A phenylalanine on a strand of the target, with a leucine on a nearby strand, gives this binding site a hydrophobic center. The target is the TRAM domain of tRNA-2-methylthio-N(6)-dimethylallyladenosine synthase from Pseudomonas syringae pv. syringae, and the binder is a 121-residue nanobody. However plausible they look, the structures and binding effects described here are computed, not measured.

Target sequence: RQMVGSIQRILVTDYSKKDPGELQGRTENNRIVNFRCDNPKLIGQFADVHIDDAQPHSLRGSLLQ

Starting nanobody: EVQLVESGGGLVKPGGSLRLSCAASGFTISNYNMAWFRQAPGKEREFVSAINRDGSTMYVDSVKGRFTISRDNAKNSLYLQMNSLRAEDTAVYYCAAFRYDPVRGEVEKYWGQGTLVTVSS

In silico complex, binder last:
Amino acid sequence: RQMVGSIQRILVTDYSKKDPGELQGRTENNRIVNFRCDNPKLIGQFADVHIDDAQPHSLRGSLLQ
Amino acid sequence: EVQLVESGGGLVKPGGSLRLSCAASGFTISNYNMAWFRQAPGKEREFVSAINRDGSTMYVDSVKGRFTISRDNAKNSLYLQMNSLRAEDTAVYYCAAFRYDPVRGEVEKYWGQGTLVTVSS
């Protein structure tokens, strides 16, 4: 199912493991989304992200707020 | 000093129900976003459900309509009601608490020790 171009609600779970200045979260279908954000207060919260690209094991997103 | 202690796991037949509890000590859950994760043998820990401080909830698609997350701030406890259990729900279930601490400038993440749920004939 195509997710690129969609808006997904995520639980922000942690910093991105490989990219400083990025956070990661989980979608409702348990996909990992990495997105640029240097504000760690989002960890633990829900956020809405636009899915910009799909990779083999993760998605890339952009925070809507 | 901070502890999250899960309970209510066990062996149940497919189609059955269990209610998981998570008792917090050393902190007050009303200030935290709370979540359940699970880990099946040989797999990575996966998100199940979350409840924010404002009461809003999120569920992964595989459990929507079967699981209900709730919190009771007065009892300092988090719950997961699991109905219509399936073999694929077999896992160790973990309670988690998250927040950003603006005084310390740090992210706080606390995990419990886990409670085993086995769904088997």

Numbering runs sequentially along each chain rather than by an antibody scheme. In the starting model, binder F37, F47, A50 and M58 gather around target L11, while binder A50, N52 and M58 meet that phenylalanine, F46. CDR3 reaches target P40, K41, I43 and G44. Each trial makes one or more swaps in the parent sequence, meaning the best design so far, and is judged against it.

Trial 1 is S56L, in CDR2, and the modeled complex suggests that it leaves binding about the same. Serine only grazes target R9 and F46. Leucine rests against F46, but binder N52 loses its own contact with that ring, so the two effects may cancel. The swap is dropped.

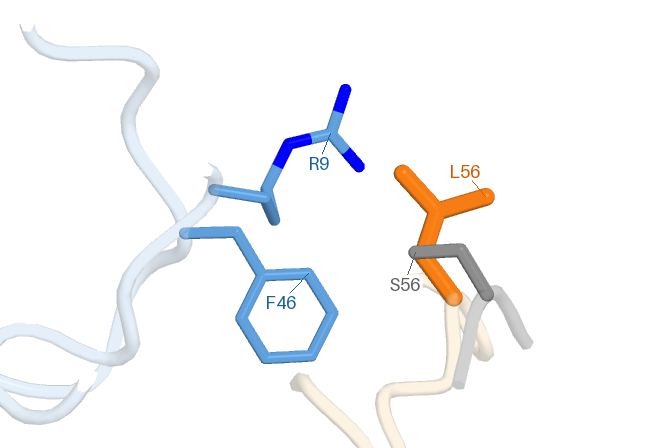
S56L beside target R9 and F46, with the old side chain in gray, the new one in orange and target residues in blue. The close-ups each come from a single predicted structure, whose polar contacts are dashed; the description keeps to bonds found in a majority of the models.

Trial 2 is A50S, also in CDR2, and in silico its affinity declines relative to the parent sequence. Alanine's methyl group sits against target L11 and F46, whereas the serine variant has no reliable binding pose. A hydroxyl is probably costly to bury between these nonpolar side chains. Alanine stays.

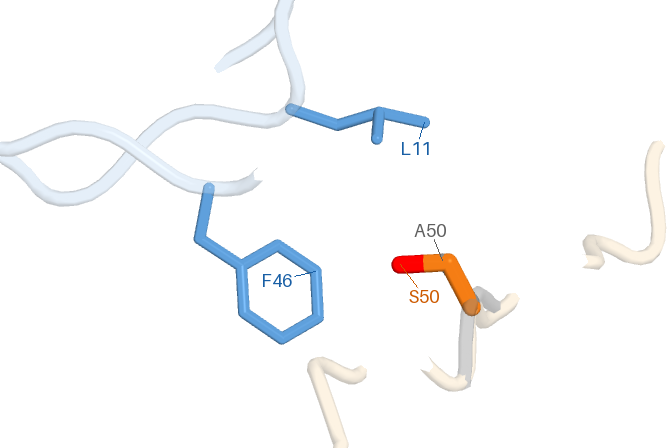
A50S with target L11 and F46.

Trial 3 makes the CDR2 swap N52F, and the predicted hold on the target is far looser. Asparagine lies against target F46, but with phenylalanine the binder cannot be placed with confidence. Two aromatic rings pair well only when there is room, which may be lacking here. The parent sequence stands.

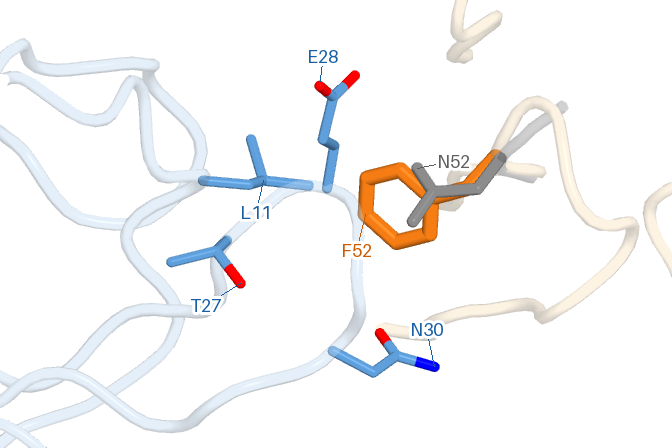
N52F, with the old binder laid onto the new pose, and target L11, T27, E28 and N30.

In trial 4, the N52E/V107A variant is predicted to gain affinity. Glutamate keeps the contact with target F46 and adds a hydrogen bond to its backbone. In CDR3, valine touches target P40 and I43; alanine gives up P40, keeps I43 and forms a backbone hydrogen bond to target Y15. Binder F98 also picks up target T13 and I43. A smaller side chain may let the loop settle closer, but neither swap is tested alone, so neither can take the credit. Both enter the parent sequence.

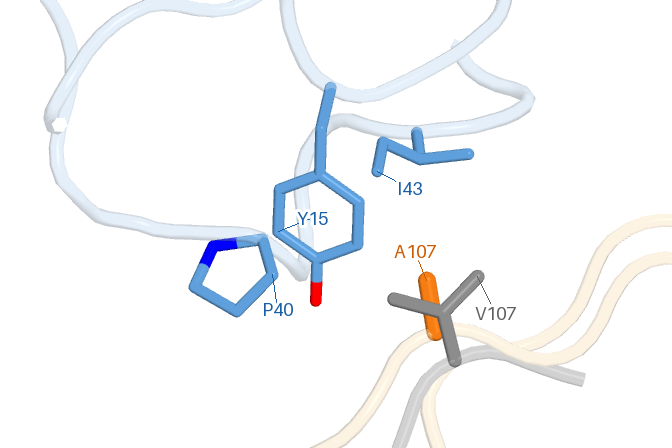
V107A with target Y15, P40 and I43.

Trial 5, I51Q in CDR2, is computed to be unfavorable. Either residue merely skims target F46, though binder M58 loses its contact with target R9. Isoleucine may support the loop from within the nanobody, a job less suited to polar glutamine. It is retained.

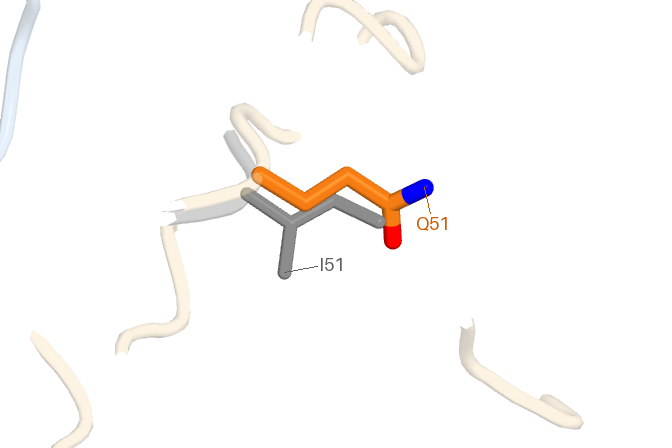
I51Q, with no target residue close enough to draw.

Trial 6 is K109T, in CDR3, and the model suggests that it tightens binding. Lysine makes a hydrogen bond to the backbone of target T13 and a salt bridge with target D14. Threonine loses both and only brushes target T13 and I43. Meanwhile, binder F98 trades target T13 for L11, and binder A107 gains target P40. Exposed polar bonds often repay little of the cost of displacing water and fixing a flexible side chain, so the altered packing may matter more. T109 is carried forward.

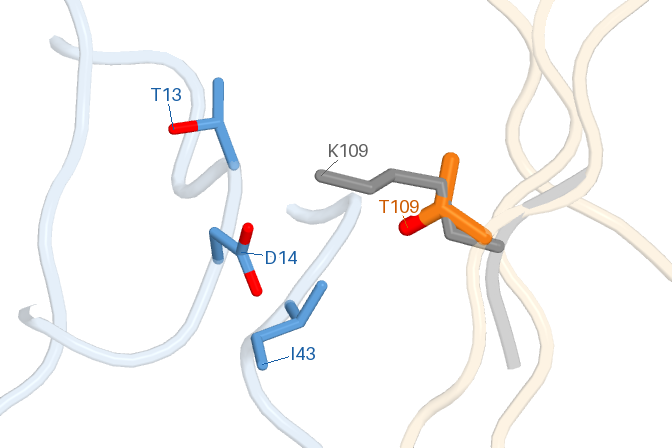
K109T with target T13, D14 and I43.

Trial 7 pairs two CDR3 swaps, Y100H/G105M, and in silico affinity falls steeply. In the parent sequence, tyrosine leans on the helical target residues P40 and K41, while glycine hardly reaches P40. The variant yields no dependable pose. The smaller, more polar ring could be responsible, as could the loss of glycine's compactness and flexibility. Neither swap is kept.

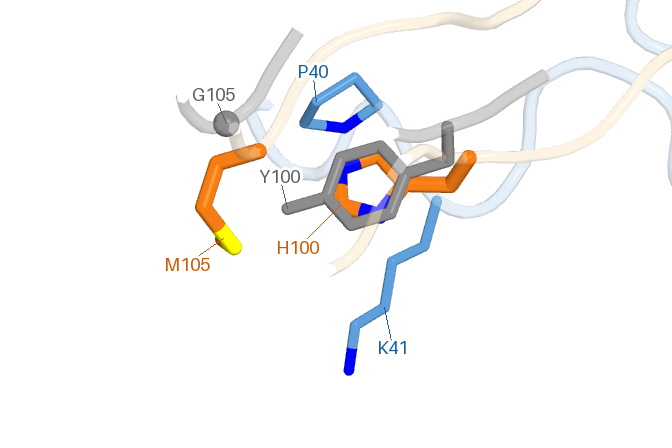
Y100H/G105M with target P40 and K41.

Trial 8 is Y100E, and the expected hold on the target is much looser. Glutamate could in principle pair with target K41, but no convincing complex emerges. This suggests that tyrosine's broad ring against target P40 and K41 is worth more than a complementary charge. Tyrosine remains.

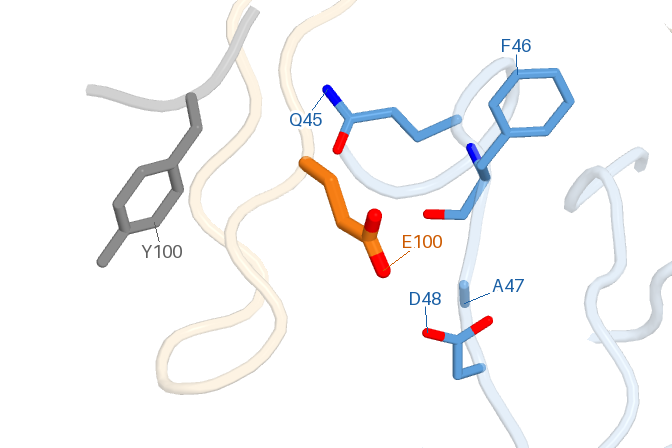
Y100E, with the old binder laid onto the new pose, and target Q45, F46, A47 and D48.

In trial 9, the Y59N variant roughly keeps its predicted affinity. This CDR2 position makes only glancing contact with target E28 in either form. Binder M58 loses target L11 and binder A107 loses target P40, apparently at little cost. With no clear gain, the parent sequence is unchanged.

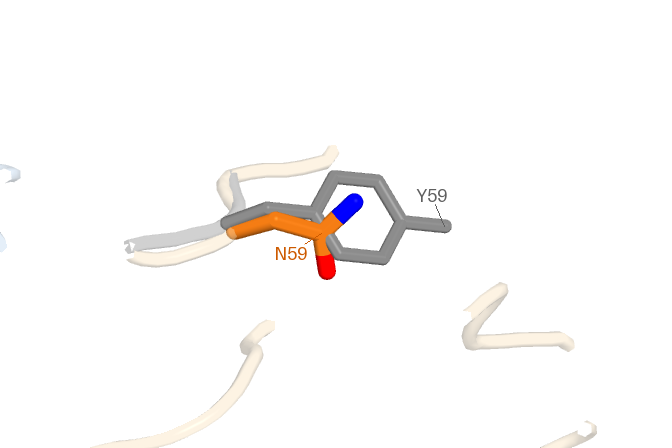
Y59N, with no target residue near enough to show.

Trial 10, A50I, is computed to be strongly unfavorable. Alanine's fit against target L11 and F46 gives way to an uncertain pose. Isoleucine is suitably nonpolar but probably too bulky. Together with the serine result, this suggests a position that needs both small size and nonpolar character, and alanine stays.

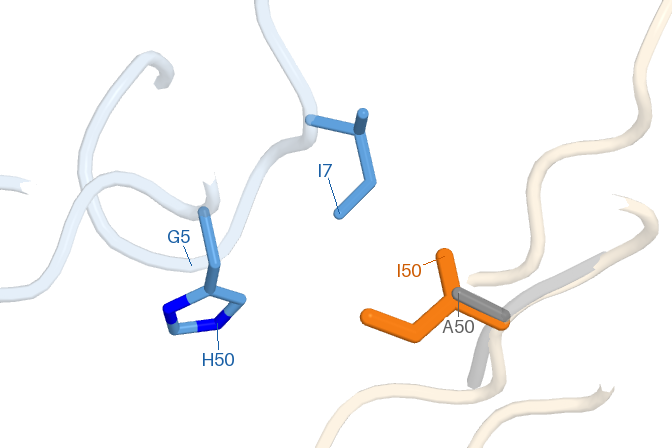
A50I, with the old binder laid onto the new pose, and target G5, I7 and H50.

Trial 11 is R99L, in CDR3, and the modeled complex points to tighter binding. Neither arginine nor leucine touches the target consistently, and the only contact change is that binder A107 loses target P40. The contacts do not explain this gain. L99 joins the parent sequence.

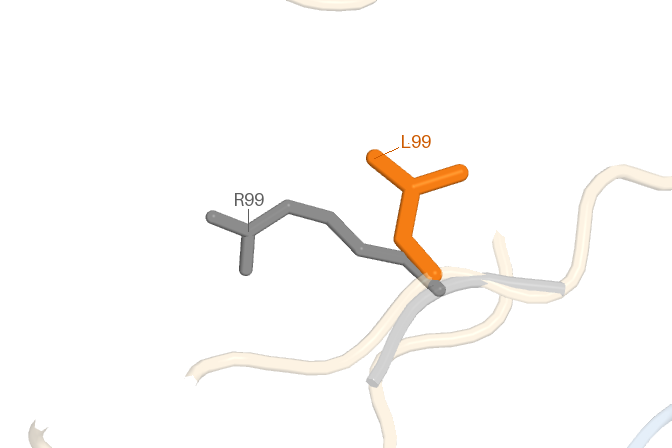
R99L, with no target residue within drawing distance.

Trial 12 is M58D, in CDR2, and in silico its affinity drops far below that of the parent sequence. Methionine stretches across target R9, I10, L11, E28 and F46, while aspartate leaves the binder without a trustworthy pose. A short, charged side chain probably cannot cover this surface, and target E28 may repel it. Methionine is kept.

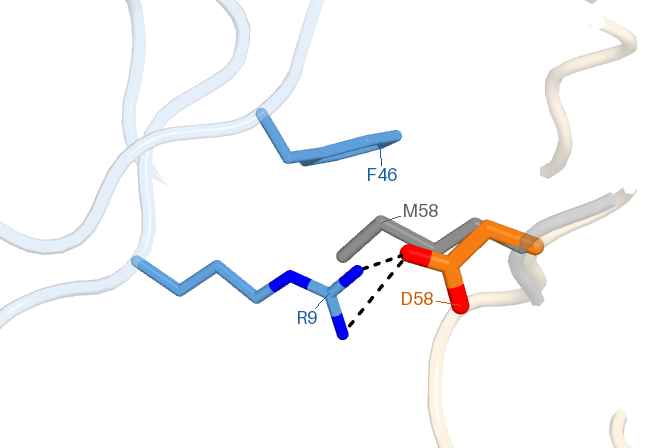
M58D, with the old binder laid onto the new pose, and target R9 and F46.

Trial 13 makes the CDR1 swap N33Y, and the predicted grip is far weaker. Asparagine nestles against target G44 and hydrogen-bonds to its backbone; with tyrosine, the binder's placement becomes doubtful. Glycine lets a partner come very close, so a large ring likely crowds this spot as well as forfeiting the bond. The swap is discarded.

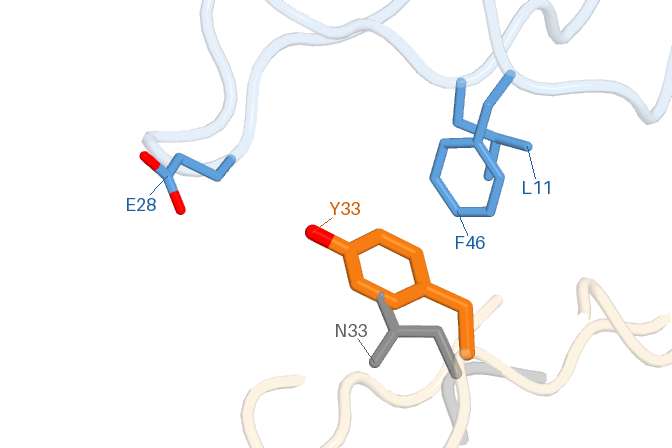
N33Y, with the old binder laid onto the new pose, and target L11, E28 and F46.

In trial 14, the Y100W variant is predicted to keep about the same affinity. Tryptophan covers target P40 and K41 just as tyrosine does. Alongside the glutamate and histidine variants, this suggests that a large aromatic face is what counts. The parent sequence keeps tyrosine.

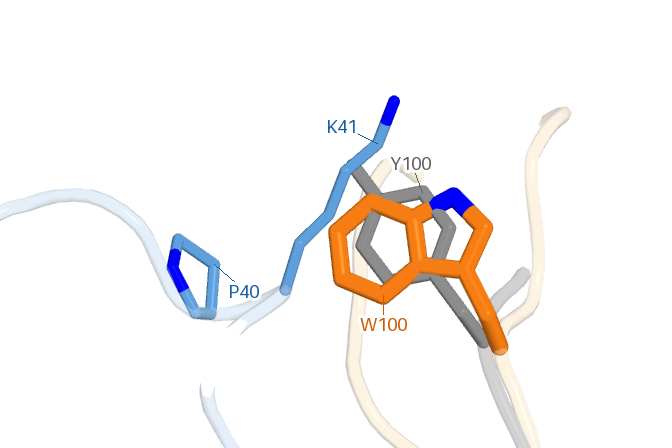
Y100W with target P40 and K41.

Trial 15, T109Q, is modeled as unfavorable. Where threonine scarcely meets the target, glutamine hydrogen-bonds to the backbone of target T13 and to D14, and also rests against D14. Binder F98 regains target T13. As with lysine, a long polar side chain may pay more to make these bonds than it gets back, so extra contacts need not mean a better design. Threonine stays.

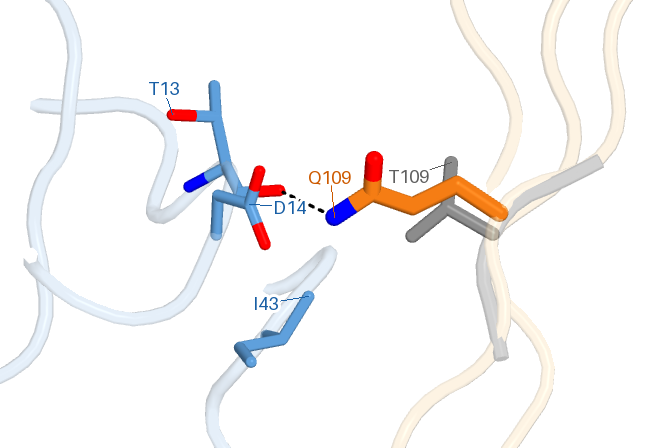
T109Q with target T13, D14 and I43.

Trial 16 is A107W, and the modeled complex suggests that it loosens binding greatly. Alanine touches target Y15 and I43 and makes a backbone hydrogen bond to Y15. Tryptophan loses Y15 and spreads over target P40, K41 and I43, while binder Y100 loses both P40 and K41. The new ring seems to displace a neighbor that already serves this patch well, and it is not kept.

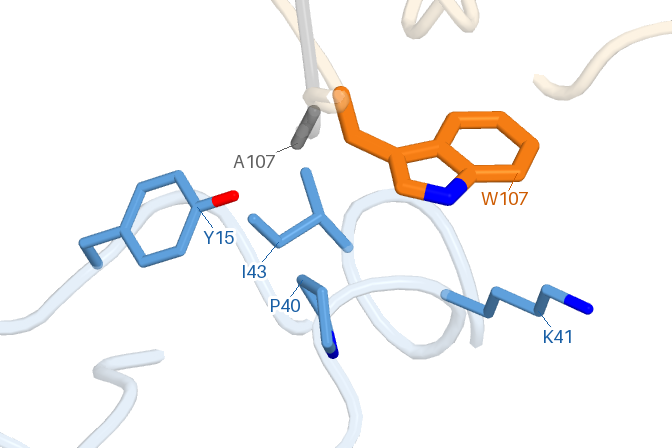
A107W with target Y15, P40, K41 and I43.

The best design overall is N52E/R99L/V107A/K109T. It is predicted to bind far better than the starting nanobody, and its interface is modeled with confidence.

Final sequence: EVQLVESGGGLVKPGGSLRLSCAASGFTISNYNMAWFRQAPGKEREFVSAIERDGSTMYVDSVKGRFTISRDNAKNSLYLQMNSLRAEDTAVYYCAAFLYDPVRGEAETYWGQGTLVTVSS

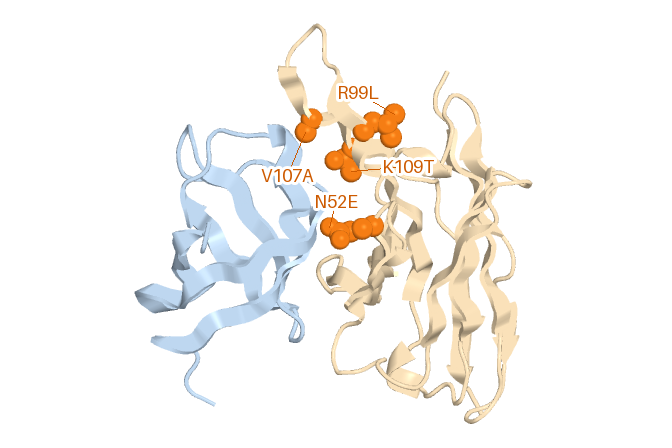
The whole final complex, with the target in pale blue, the binder in pale orange and the side chains that differ from the start as orange spheres.

The predictions favor a binder that covers target L11 and F46 with closely fitted nonpolar side chains: a small alanine at 50 and a long methionine at 58, with F37, F47 and F98 around the target's leucine. They favor polar side chains that reach the target's backbone, namely N33 at target G44 and E52 at target F46, although E52 improves the design only as tested with A107. Further framework contacts, never varied here, link binder R45 to target R26, and binder D61 and K64 to target E28.

In CDR3, the predictions favor tyrosine or tryptophan at 100 against target P40 and K41, a small residue at 107 beside target Y15 and I43, and threonine over lysine or glutamine at 109. Leucine is preferred to arginine at 99, for reasons the contacts leave open. The swaps to avoid are those that put large rings at 33, 52 or 107, extra bulk or polarity at 50, glutamine at 51, or an acidic side chain at 58 or 100.